Interviewer: The starting design is a 77-residue minibinder against a bacterial antibiotic biosynthesis monooxygenase.

The target is: MTAYNVVRMRVKEGREQDFIDRNWQVDPELMKGLKRISIVSTGDRNYCLIGEWEDAEAIAGAGPIMISALDTFRDTLEDLGLGTGVTEAMSGEAVIVGYGKGESP

The binder is: SMSKLDRIEKFLEKRADKESVYFLLSFSVDLVEVVERMAKFFKKKGDDKMVDLIVDYFIKHNPKPSDEEIEMLEKLR

Folding the sequences together gives this model.
């Protein structure tokens, strides 16, 4: 069942272009089951990485690799003050999948 | 060729800070076998505080935890 992960981050003042330039430099072959990644700007230096995966197993298997990718740009990120460091992350299986006009599955 | 459970355990052998554990858990909460392997790793090290953290995380964030899964993890702490 298709699964998604979301990683919220807040980029340090003045570091947004550096964050964008360095983000997603991980070898795609090491991300088995990854279908798509988007990084979304949500304002006030907040960003969400949204991953679409074949299943939840693929997400879990990619955990160590995702941490390694995070390390390459971790210095551009603020601590979120949540006790979990520079990210707020979540994942799960899709319970509803819809397709937009003109999009093929 | 290494299983995902073995890769996660190998990572924890090198880096087991709370931030990394929360990050791995956020991607694994639906997979009790991963949560169990992580909890057992810390149990073997005598880190009961981290075991509590992992079990609490599963109970709070798993969307549909079974009573059997909860009981199995509770036995570790």
């Amino acid at each position: 069942m298709t699964a998604y992960n979301v990683v919220r981050m807040r980029v340090k003042e003045g570091r947004e272009q550096d964050f964008i330039d360095r983000n997603w430099q991980v070898d795609p072959e090491l991300m088995k089951g990854l279908k798509r990644i988007s990084i979304v700007s949500t304002g006030d230096r907040n960003y969400c990485l949204i991953g679409e995966w074949e299943d939840a197993e693929a997400i879990a298997g990619a955990g160590p690799i995702m941490i390694s990718a995070l390390d390459t740009f971790r210095d551009t990120l603020e601590d979120l003050g949540l006790g979990t460091g520079v990210t707020e992350a979540m994942s799960g299986e899709a319970v509803i999948v819809g397709y937009g006009k003109g999009e093929s599955p | 060729s290494m299983s995902k459970l073995d890769r996660i355990e190998k990572f924890l052998e090198k880096r087991a800070d709370k931030e990394s554990v929360y990050f791995l858990l956020s991607f694994s909460v639906d997979l009790v076998e991963v949560v169990e392997r992580m909890a057992k790793f810390f149990k073997k090290k005598g880190d009961d505080k981290m075991v509590d953290l992992i079990v609490d995380y599963f109970i709070k964030h798993n969307p549909k935890p079974s009573d059997e899964e909860i009981e199995m993890l509770e036995k570790l702490r």

How does it sit?

Designer: Every pose and outcome here is computed by structure prediction, with nothing measured. The binder's second helix lays F23, L24 and F27 across target helix and strand residues, including V7, M66, I67 and A89. From its first helix, I8 and F11 cover target P64. Binder K4, R15 and E19 form salt bridges with target E57, D71 and R74, respectively.

Interviewer: Taking the best design so far as the parent, what does K4Y/R15N do?

Designer: It ranks worse. Tyrosine in the first helix rests against target E57 and A60 but cannot pair charges, while asparagine in the following loop finds no steady partner. Either lost salt bridge could be responsible.

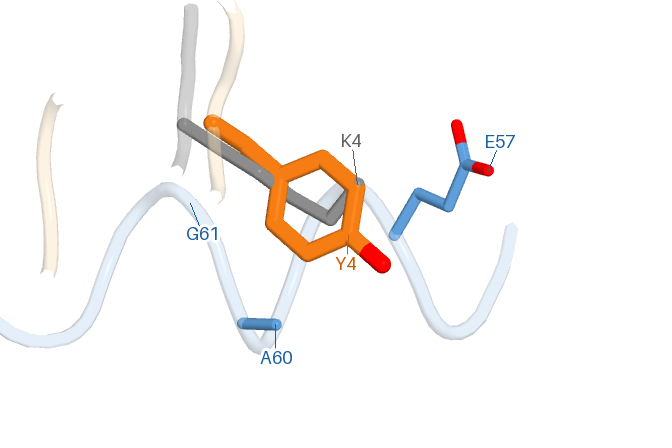
K4Y is shown beside target E57, A60 and G61, with the old side chain gray, the new one orange and target residues blue. Each close-up shows one of several predicted models, with close polar atoms joined by dashes; the text goes by what most predictions agree on, which may be fewer bonds.

Interviewer: And R15M/F23W?

Designer: That candidate falls far behind in the prediction, with no reliable placement on the target. Methionine removes the charge facing target D71, and tryptophan may be too bulky for the hydrophobic site F23 fills, but these effects cannot be separated.

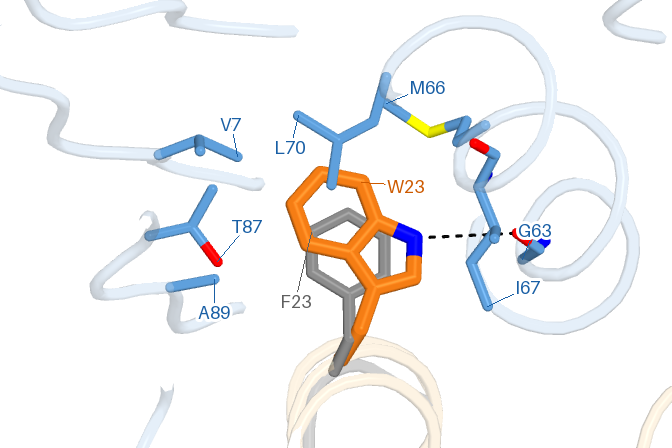
F23W is shown with target V7, M66, I67 and A89.

Interviewer: What about R15K/Y22R?

Designer: It underperforms in silico. Lysine keeps the bridge to target D71 and, like arginine, sits near the positive R74. The clearer change is in the second helix, where R22 only grazes the target T84 that tyrosine leaned on. That may be the cost, though lysine isn't cleared.

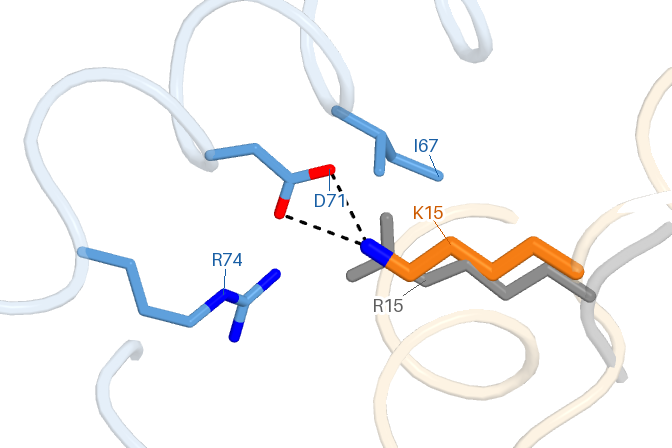
R15K appears beside target I67, D71 and R74.

Interviewer: How does K4Y/L24S fare?

Designer: The modelled interface deteriorates. Y4 trades the bridge to target E57 for surface contact. Leucine covered target G63, P64 and I67, whereas the small, polar serine just brushes I67, plausibly leaving that nonpolar patch exposed.

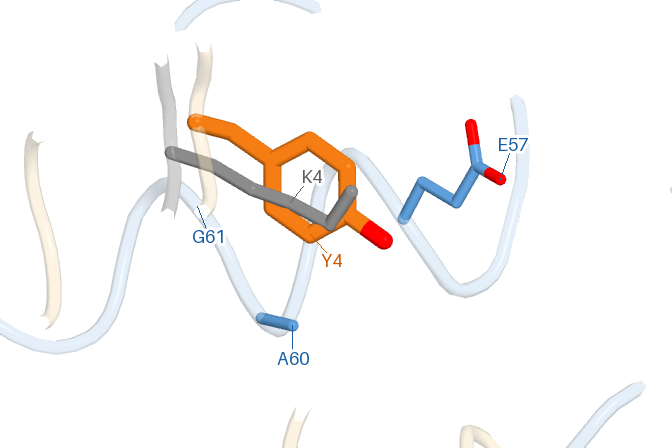
K4Y is drawn with target E57, A60 and G61.

Interviewer: And I8Y/F23Q?

Designer: This pair ranks worse. Y8 keeps target P64 and hydrogen-bonds to the A60 backbone, and Q23 hydrogen-bonds to T87. But glutamine gives up target V7, M66 and A89, and binder S26 loses a backbone bond to target S91. The new polar contacts apparently don't compensate.

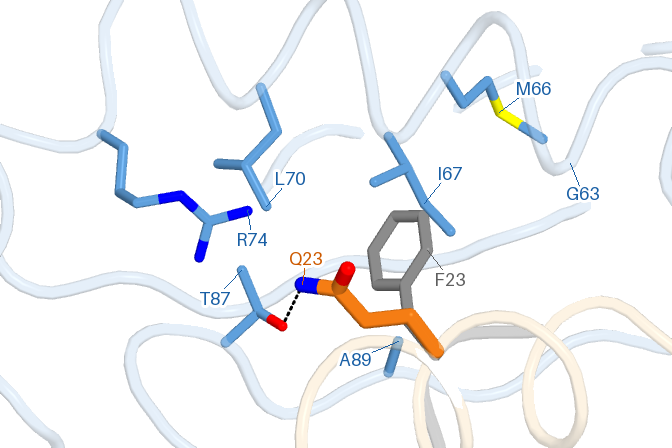
F23Q is shown among target M66, I67, T87 and A89.

Interviewer: What happens with K4A/S26A?

Designer: It comes out ahead in the prediction and becomes the parent. A4 touches target A60, giving up the E57 bridge, which is evidently dispensable here. A26 stays against target A89 and keeps some hydrogen bonding to S91, while binder F27 and D30 gain bonds to the backbones of target A60 and E93. Alanine favors helices and may help the binder settle, but neither substitution alone can be credited.

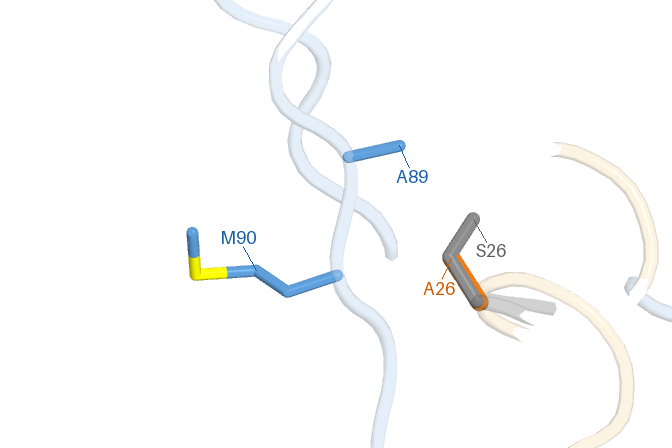
S26A appears next to target A89 and M90.

Interviewer: What does S20D/L31N do to that parent?

Designer: It is predicted to be damaging. D20, in the second helix, gains a salt bridge with target R74, but neighboring E19 loses its bond to the target V86 backbone. In the loop after that helix, leucine lay against target A56 and E57, and asparagine scarcely reaches E57. Those losses may outweigh the new bridge.

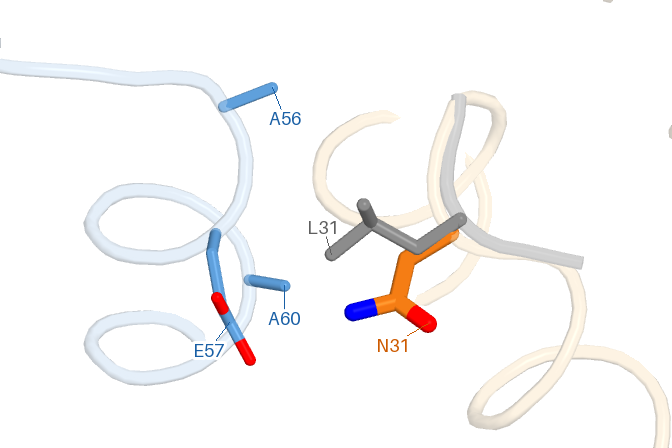
L31N is drawn with target A56, E57 and A60.

Interviewer: And F27Q?

Designer: The modelled interface improves, so it is carried forward. Glutamine gives up the ring's contacts with target V7 and G63, but still lies along I59 and M66 and hydrogen-bonds to N5. This site seems to suit a side chain with a nonpolar stem and a polar tip.

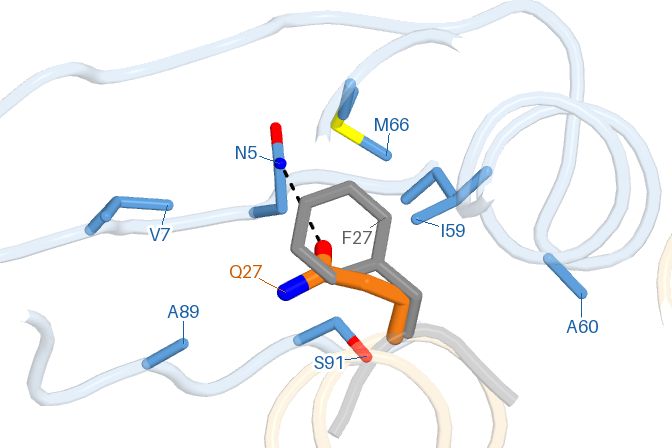
F27Q is shown with target N5, V7, I59 and M66.

Interviewer: How about R15Q/Y22E?

Designer: The candidate comes out behind in the prediction. Neutral Q15 loses the bridge to target D71, and E22 only skims target G83 and T84, without tyrosine's broad face. Either could matter.

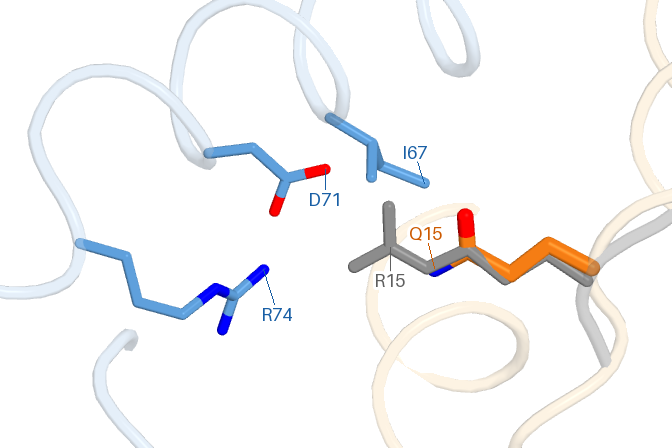
R15Q appears with target I67, D71 and R74.

Interviewer: What about F11I?

Designer: It underperforms the parent in silico. Phenylalanine spans target P64 and I67, while isoleucine reaches only P64. Binder R15 now touches I67, apparently without making up for it.

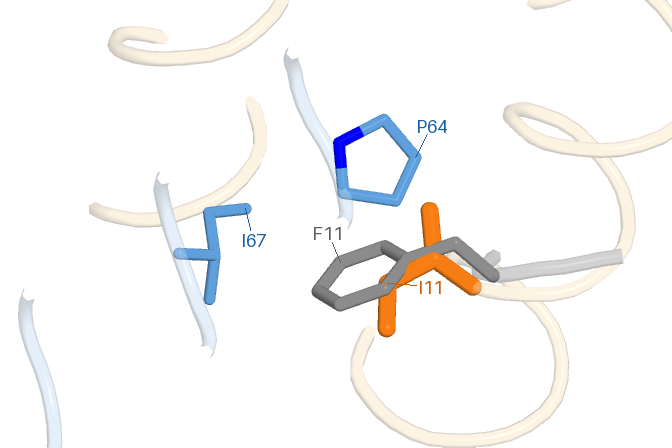
F11I is shown beside target P64 and I67.

Interviewer: And F11L?

Designer: Leucine also ranks worse. It too misses target I67, and binder L24 slips off P64. Hydrophobicity alone seems insufficient here, and the ring's reach is probably what counts.

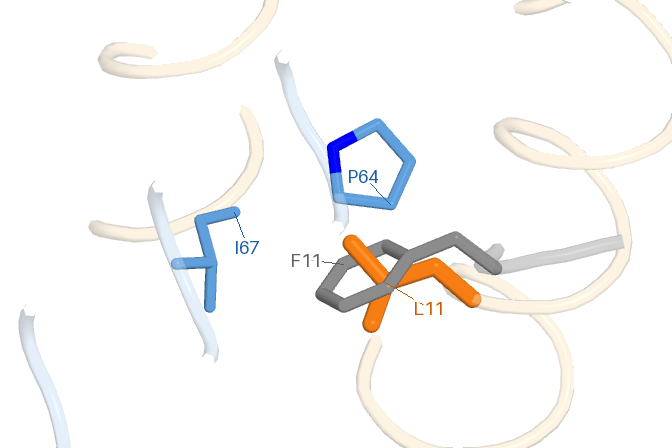
F11L is shown beside target P64 and I67.

Interviewer: What does F11I/L31I give?

Designer: The modelled interface deteriorates. I31 adds target A60 to leucine's contacts, but I11 again misses target I67, and binder D30 loses its bond to target E93. Since F11I falls behind by itself, this says little against I31.

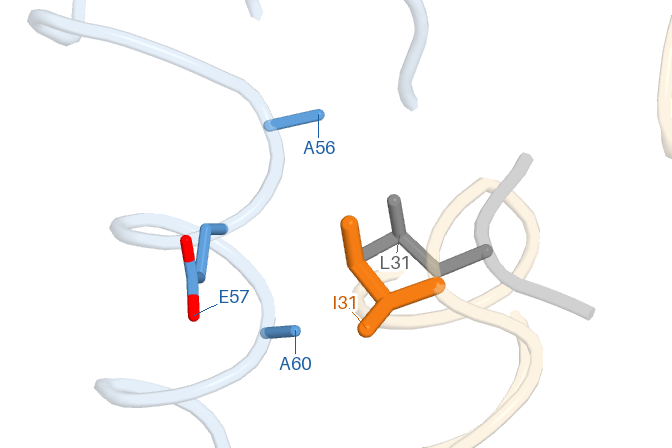
L31I is drawn with target A56, E57 and A60.

Interviewer: And F23H?

Designer: It ranks far worse. Histidine touches target I67 and T87 but leaves V7, M66 and A89. A smaller, more polar ring seems poorly suited to this greasy site, consistent with the glutamine candidate.

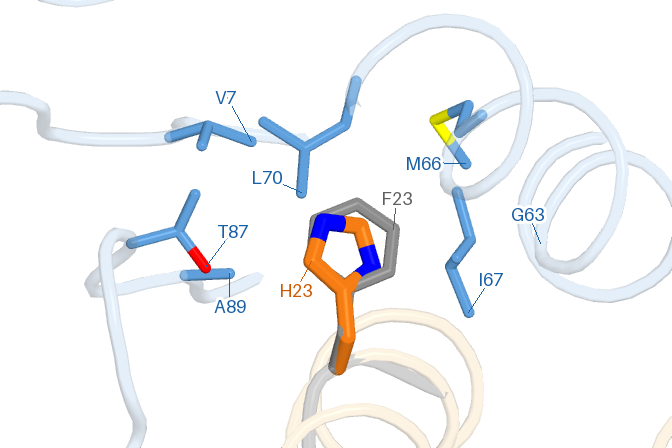
F23H appears among target V7, M66, I67, T87 and A89.

Interviewer: How does R15H/S20L fare?

Designer: The prediction puts it far behind. L20 sits more fully against target I67 than serine did, but H15 has no stable contact, and binder E19 loses both its bridge to target R74 and its bond to V86. Disruption of this whole polar cluster may explain the large drop.

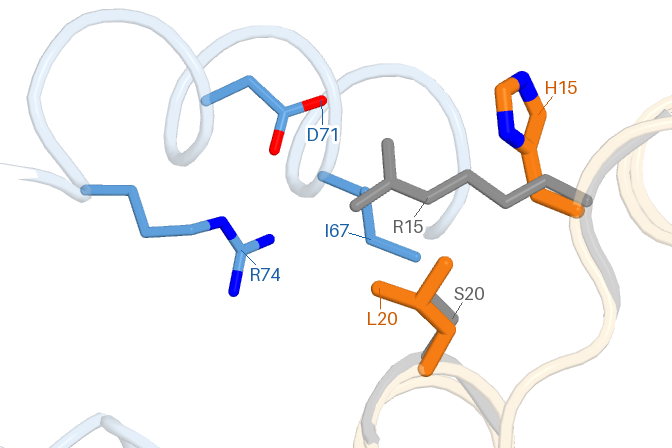
R15H and S20L are shown with target I67, D71 and R74.

Interviewer: What about Q27L/L31D?

Designer: It underperforms badly in silico. Leucine keeps target I59 but loses M66 and the hydrogen bond to N5. D31 leaves target A56 and hardly meets E57, whose negative charge may repel it. The blame can't be divided.

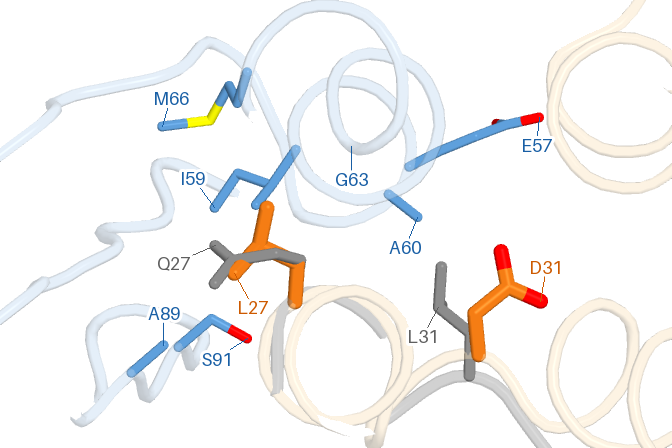
Q27L and L31D appear with target E57, I59, A60 and M66.

Interviewer: And D30S/L31V?

Designer: That pair is predicted to be advantageous and becomes the parent. V31 nestles against target A56, E57 and A60, and binder S28 also meets A60. S30 gives up aspartate's bond to the target E93 backbone but removes a negative charge near that glutamate. Closer fit or reduced repulsion could explain the gain.

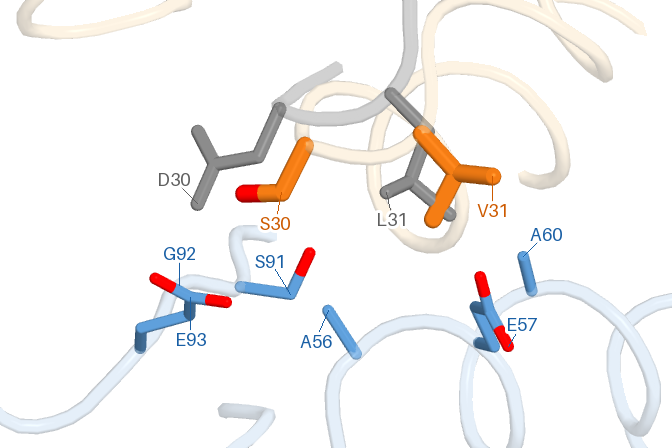
D30S and L31V are drawn with target A56, E57, A60, G92 and E93.

Interviewer: Which design is best overall?

Designer: The one carrying K4A/S26A/F27Q/D30S/L31V, which ranks far better than the start and has a confidently predicted interface.

Its sequence is: SMSALDRIEKFLEKRADKESVYFLLAQSVSVVEVVERMAKFFKKKGDDKMVDLIVDYFIKHNPKPSDEEIEMLEKLR

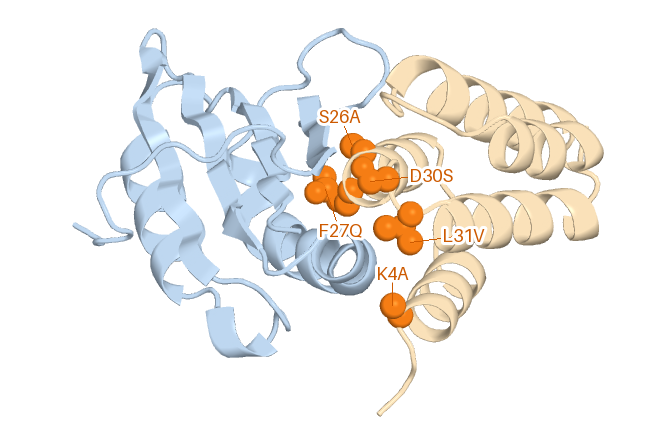
The final complex shows the target in pale blue and the binder in pale orange, with side chains that differ from the start as orange spheres.

Interviewer: What does this target want from a binder?

Designer: The predictions favor phenylalanine at binder position 23, against target V7, M66, I67 and A89, and at 11, spanning P64 and I67, with nonpolar I8 and L24 alongside. At 27 they favor glutamine, which reaches target N5.

The evidence elsewhere is less direct, since those substitutions come in pairs. It supports keeping binder R15 and E19 opposite target D71 and R74, and Y22 against T84, with small residues at 4, 26 and 30 and a compact hydrophobe at 31. The predictions disfavor smaller aliphatics at 11 and polar residues at 23, and more tentatively tryptophan at 23 and polar residues at 24 or 31. An added salt bridge or hydrogen bond does not appear to repay lost hydrophobic contact automatically.